# A nanobody against a DUF1871 protein, side chain by side chain

The surface this nanobody covers belongs to a DUF1871 domain-containing protein from Eubacteriales. It combines a loop with exposed backbone, an acidic stretch running into a helix, and a hydrophobic patch. Every structure here is a model, and each effect on binding comes from calculation rather than experiment.

Target sequence: MDDRYFRIVDRCLLDWDVMQLFPGAPQDEYEAEAYAIAARLPDCRCESDVQQCLYEVFAAAFGELAPERDACKKTAERIWAEIKA

Starting nanobody: QVQLVESGGGLVQAGGSLRLSCTASGYGVNYALMAWYRQAPGKERELVAAIRQRGLTKYADSVKGRFTISRDNTKNTVSLQMDSLKPEDTAVYYCNALLRVRRLGPREDFWGQGTQVTVSS

Residues are numbered sequentially along each chain, not by an antibody scheme. Each round makes a change to the binder, starting from the best design so far and being compared with it.

## The target's loop and acidic helix

Round 1 makes R52N in CDR2, where arginine lies against target M19 and Q20 and hydrogen-bonds to the backbone of target L65. The variant underperforms in silico. Asparagine bonds to the backbone of M19 and Q20, but binder Q53 and R54 lose hydrogen bonds to Q20. The new amide may disturb its neighbors' hold on the target loop.

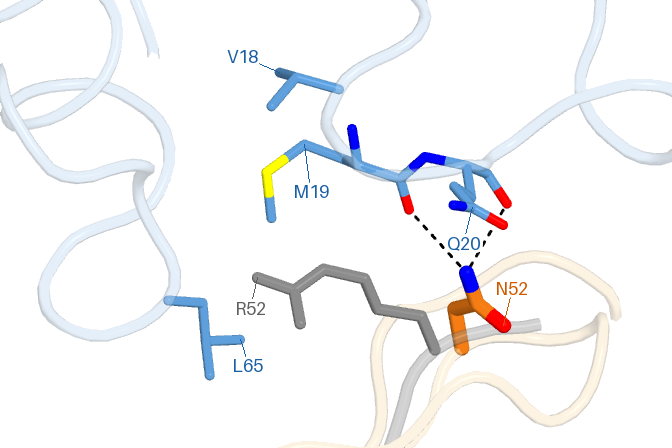
R52N beside target V18, M19, Q20 and L65, with the old side chain gray, the new one orange and target residues blue. Dashes in these pictures mark polar contacts in a single prediction; the discussion ignores those that don't recur across predictions.

Round 2 tests R100N in CDR3, replacing an arginine that forms a salt bridge with target E33. This is computed to be strongly unfavorable, and the binder can no longer be placed reliably. Short, neutral asparagine probably lacks both the reach and the charge to pair with the glutamate.

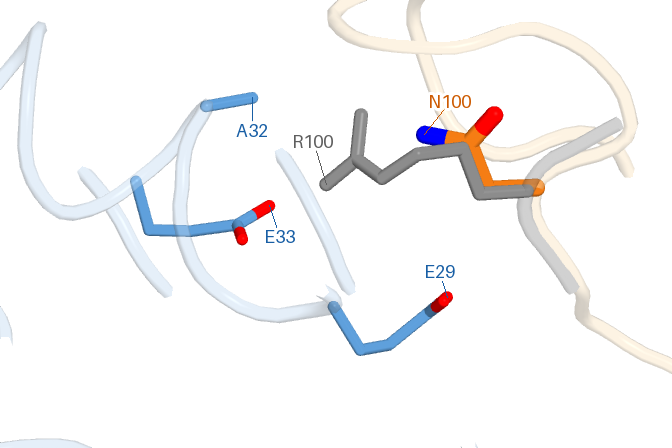
R100N with target E29, A32 and E33.

In round 3, L56I alters a CDR2 leucine resting on target Q20. Predicted binding is essentially unchanged, and leucine stays. Isoleucine touches the same glutamine, so the position of the side chain's branch seems to matter little.

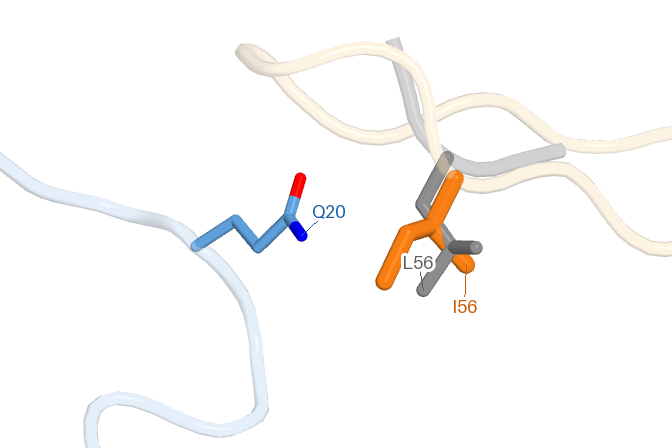
L56I next to target Q20.

## CDR1 on the loop and hydrophobic patch

Binder Y31 lies across target L21, G24, A25 and P26, and round 4 replaces it through Y31Q. The variant underperforms badly in silico, with no dependable binding geometry. Glycine, alanine and proline offer a shallow surface that a flat ring can cover, and a flexible, polar glutamine probably cannot do the same.

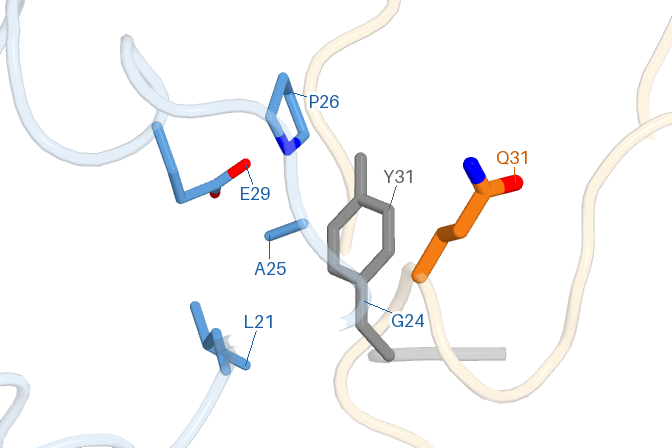
Y31Q with target L21, G24, A25, P26 and E29.

Round 5 makes L33D, at a leucine nestled among target M19, L21, F62 and L65. The change is computed to be highly unfavorable, and the model settles on no clear complex. A likely cause is the cost of stripping water from a carboxylate among nonpolar side chains.

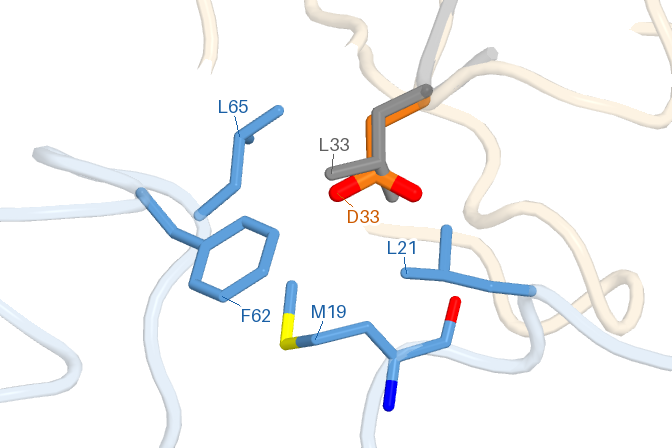
L33D laid onto the earlier design's pose, with target M19, L21, F62 and L65.

Round 6 tries Y31H on the tyrosine covering target L21, G24, A25 and P26. It underperforms in silico. Histidine keeps G24 and A25 but loses L21 and P26, and binder Q53 loses its bond to the backbone of target Q20. The smaller ring apparently does only part of tyrosine's job.

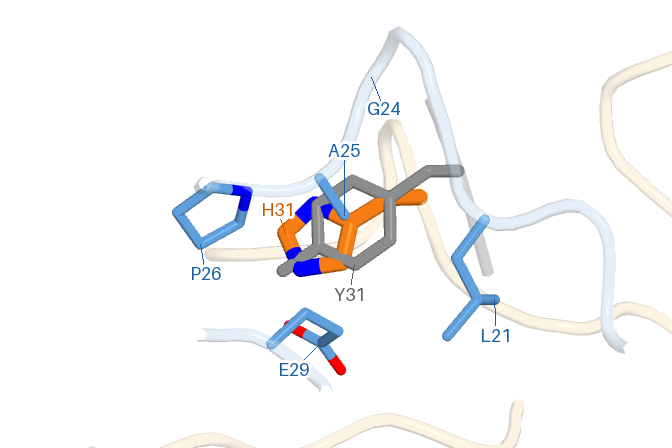
Y31H against target L21, G24, A25, P26 and E29.

With L33H, round 7 revisits the leucine touching target M19, L21, F62 and L65. The result is computed to be very unfavorable, leaving the binder's placement uncertain. A rigid, polar ring probably matches this oily patch poorly in both shape and chemistry.

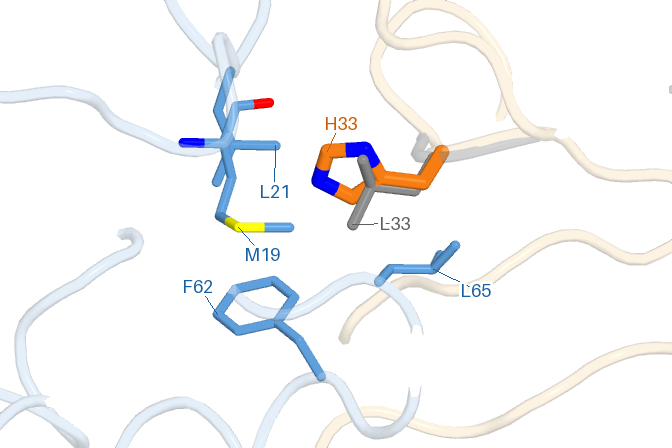
L33H among target M19, L21, F62 and L65.

## CDR3 and CDR1 around the helix and loop

Round 8 makes R107M in CDR3. The arginine forms salt bridges with target E29 and E33, bonds to the E29 backbone, and leans on target A61 and F62. The variant outperforms the starting design in silico and becomes the best design so far. Methionine gives up the polar contacts and rests on F62, while binder G55 gains a backbone hydrogen bond to target Q20. A nonpolar side chain may suit the edge of the hydrophobic patch better, since salt bridges do not always repay the cost of partly burying a charge.

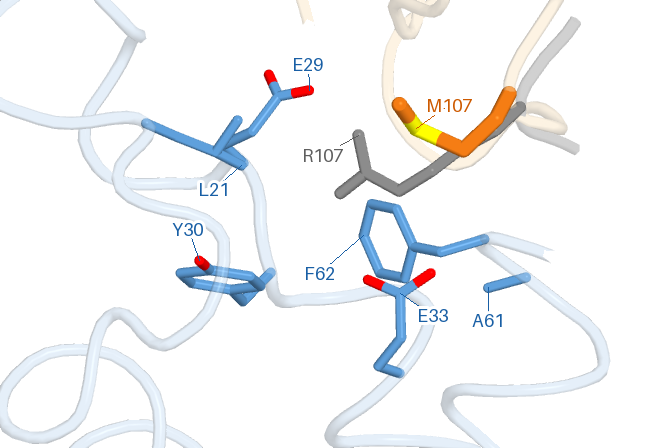
R107M with target L21, E29, Y30, E33, A61 and F62.

With M107 carried forward, round 9 tests Y31M at the ring spanning target L21, G24, A25 and P26. It underperforms by a wide margin in silico. Methionine reaches only A25, and binder R103 no longer lies against target D28. Hydrophobicity alone seems insufficient here without a broad, flat face.

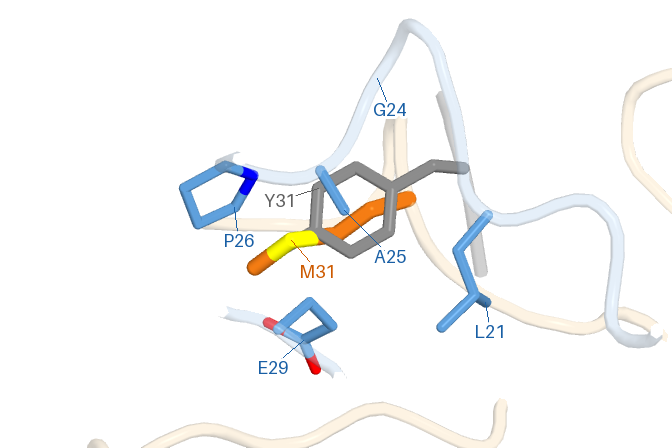
Y31M beside target L21, G24, A25, P26 and E29.

Round 10 introduces L104Y in CDR3, where leucine sits against E31, A32 and Y35 of the target helix. This change is computed to be unfavorable. Tyrosine touches E31 and Y35 and adds a hydrogen bond to E31, but loses A32. The close fit over that small alanine may be worth more than an added polar bond.

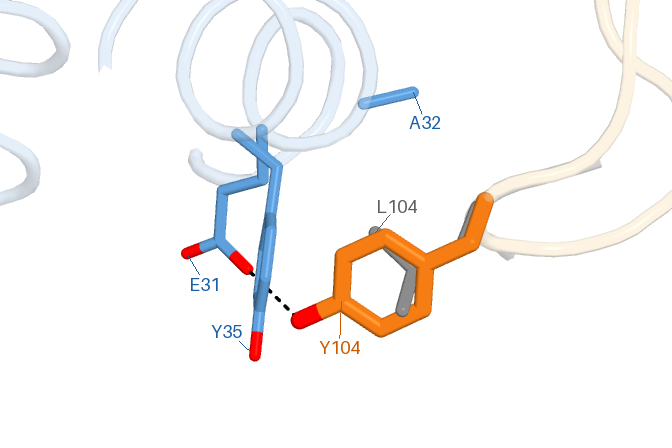
L104Y with target E31, A32 and Y35.

In round 11, L33N replaces a leucine that now contacts target M19, F62 and L65. In silico it underperforms severely, and no trustworthy complex emerges. Asparagine is neutral and close to leucine in size, which points to polarity as the problem shared with aspartate and histidine.

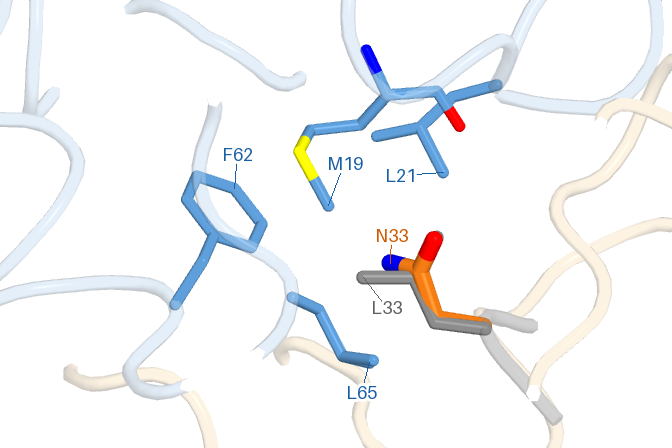
L33N among target M19, L21, F62 and L65.

Round 12 makes R100Y. In the best design so far, this arginine forms salt bridges with target E29 and E33, lies along E29 and bonds to its backbone. The change is computed to be strongly unfavorable, and the binding geometry becomes unreliable. Tyrosine has length and a hydrogen-bond donor, so the missing positive charge is a likely cause.

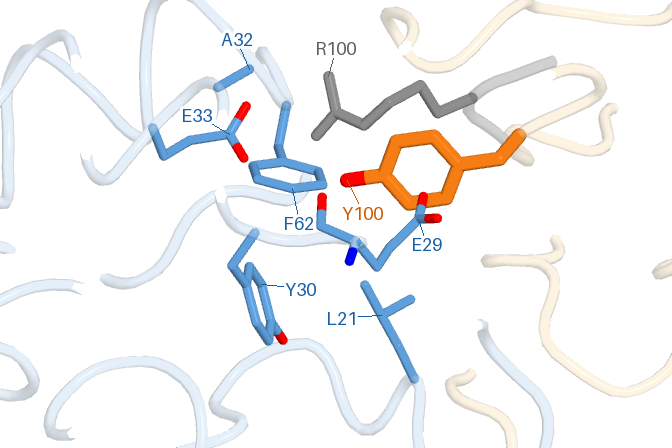
R100Y laid onto the earlier design's pose, with target L21, E29, Y30, A32, E33 and F62.

Round 13 applies Y31W to the tyrosine over target L21, G24, A25 and P26. This is computed to be favorable, and W31 joins M107 in the best design so far. Tryptophan touches the same residues, so the contacts alone do not explain the gain. Its larger ring may cover them more fully, consistent with histidine's partial coverage and the larger losses without a ring.

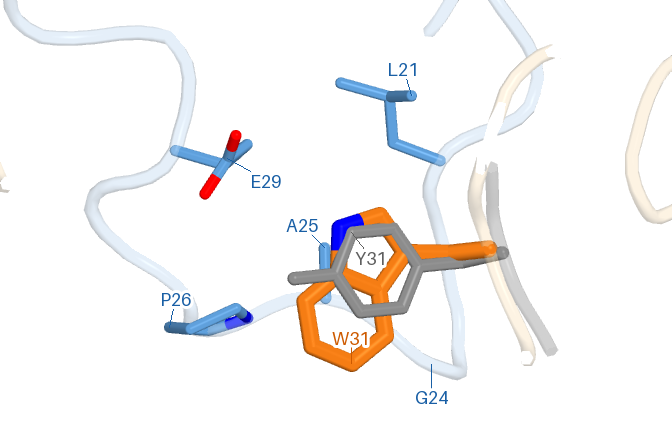
Y31W against target L21, G24, A25, P26 and E29.

## CDR3 along the helix face

Round 14, L104G, removes the side chain that meets target E31, A32 and Y35. The variant underperforms in silico. Glycine only grazes A32, and binder R103 loses its salt bridge to E31, although binder M107 picks up target A61. Lost packing and a looser CDR3 could both contribute.

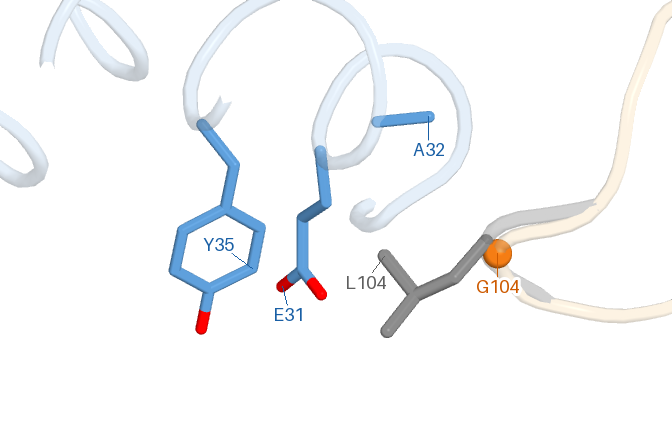
L104G with target E31, A32 and Y35.

Round 15 tries L104S at the same leucine, still against target E31, A32 and Y35. It is computed to be unfavorable. Serine makes only faint contact with A32, and binder M107 again gains target A61. Because the binder's R103 salt bridge survives this time, lost leucine packing is the likelier common cause.

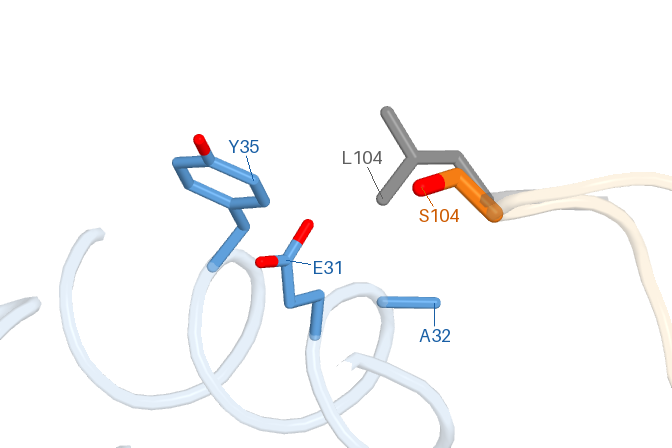
L104S beside target E31, A32 and Y35.

Round 16 repeats R100N, now alongside W31 and M107, where the arginine pairs with target E29 and E33 and bonds to the E29 backbone. The variant greatly underperforms in silico and cannot be positioned with confidence. The apparent need for a long, positive side chain persists in this background.

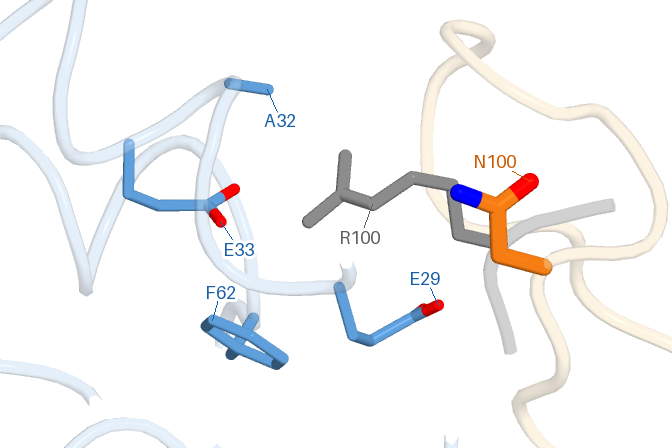
R100N laid onto the earlier design's pose, with target E29, A32, E33 and F62.

## The loop around target Q20 and the acidic edge

In round 17, R52A shortens the arginine that touches target M19 and Q20 and bonds to the backbone of target L65. It outperforms the best design so far in silico and is carried forward. Alanine touches only Q20, but binder L33 regains target L21 and binder L56 settles against Q20. A small, nonpolar residue may let its neighbors sit closer, without the competing hydrogen bonds that asparagine brings.

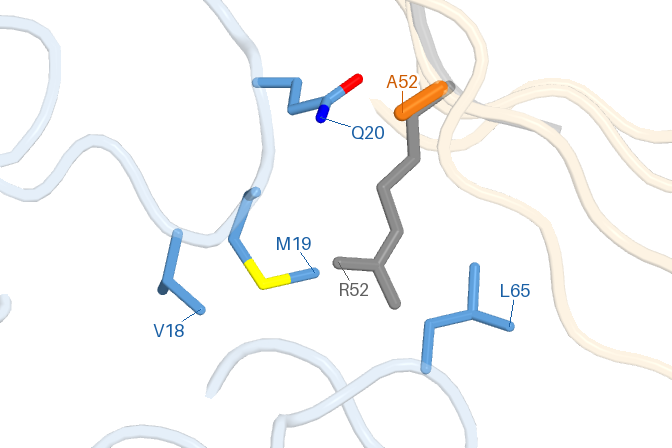
R52A with target V18, M19, Q20 and L65.

Round 18 makes R103K in CDR3, where arginine lies against target D28 and forms salt bridges with it and target E31. The change is computed to be about neutral, and arginine stays. Lysine keeps only the bridge to D28, suggesting that the E31 pairing adds little.

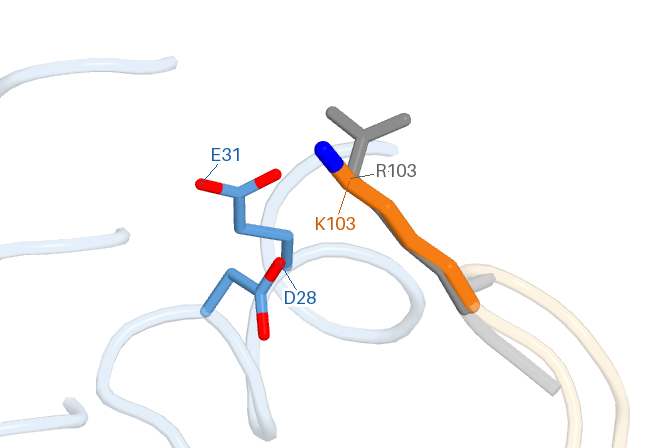
R103K beside target D28 and E31.

## What this surface wants from a binder

The best design overall carries Y31W+R52A+R107M. It far outperforms the starting nanobody in silico, and its interface is predicted with confidence.

Final sequence: QVQLVESGGGLVQAGGSLRLSCTASGYGVNWALMAWYRQAPGKERELVAAIAQRGLTKYADSVKGRFTISRDNTKNTVSLQMDSLKPEDTAVYYCNALLRVRRLGPMEDFWGQGTQVTVSS

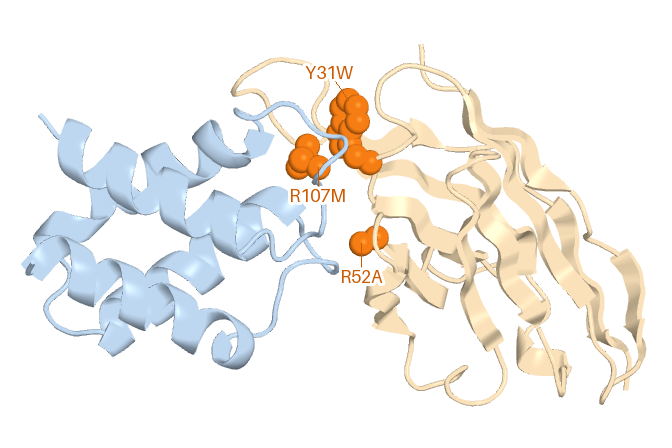
The whole final complex, with the target pale blue, the binder pale orange and side chains that differ from the start as orange spheres.

The predictions favor an interface carried by binder positions 31, 33 and 100. Position 31 wants a large aromatic ring over target L21 and G24 to P26, with tryptophan the best of those tried. Position 33 wants a nonpolar residue such as leucine in the patch of target M19, L21, F62 and L65. Position 100 wants arginine facing target E29 and E33.

Around these, the models prefer leucine at binder position 104 against the helix, methionine at 107 beside target F62, and alanine at 52, with the following CDR2 residues hydrogen-bonding to the target loop. Isoleucine at 56 and lysine at 103 are tolerated without predicted gain.

The predictions argue against polar residues at 33, small rings or nonaromatic side chains at 31, neutral replacements at 100, asparagine at 52, and either tiny residues or tyrosine at 104. Although the target surface is acidic, they favor positive charge only in particular places: the arginine at 100 is worth keeping, while those at 52 and 107 are better exchanged for suitable nonpolar side chains.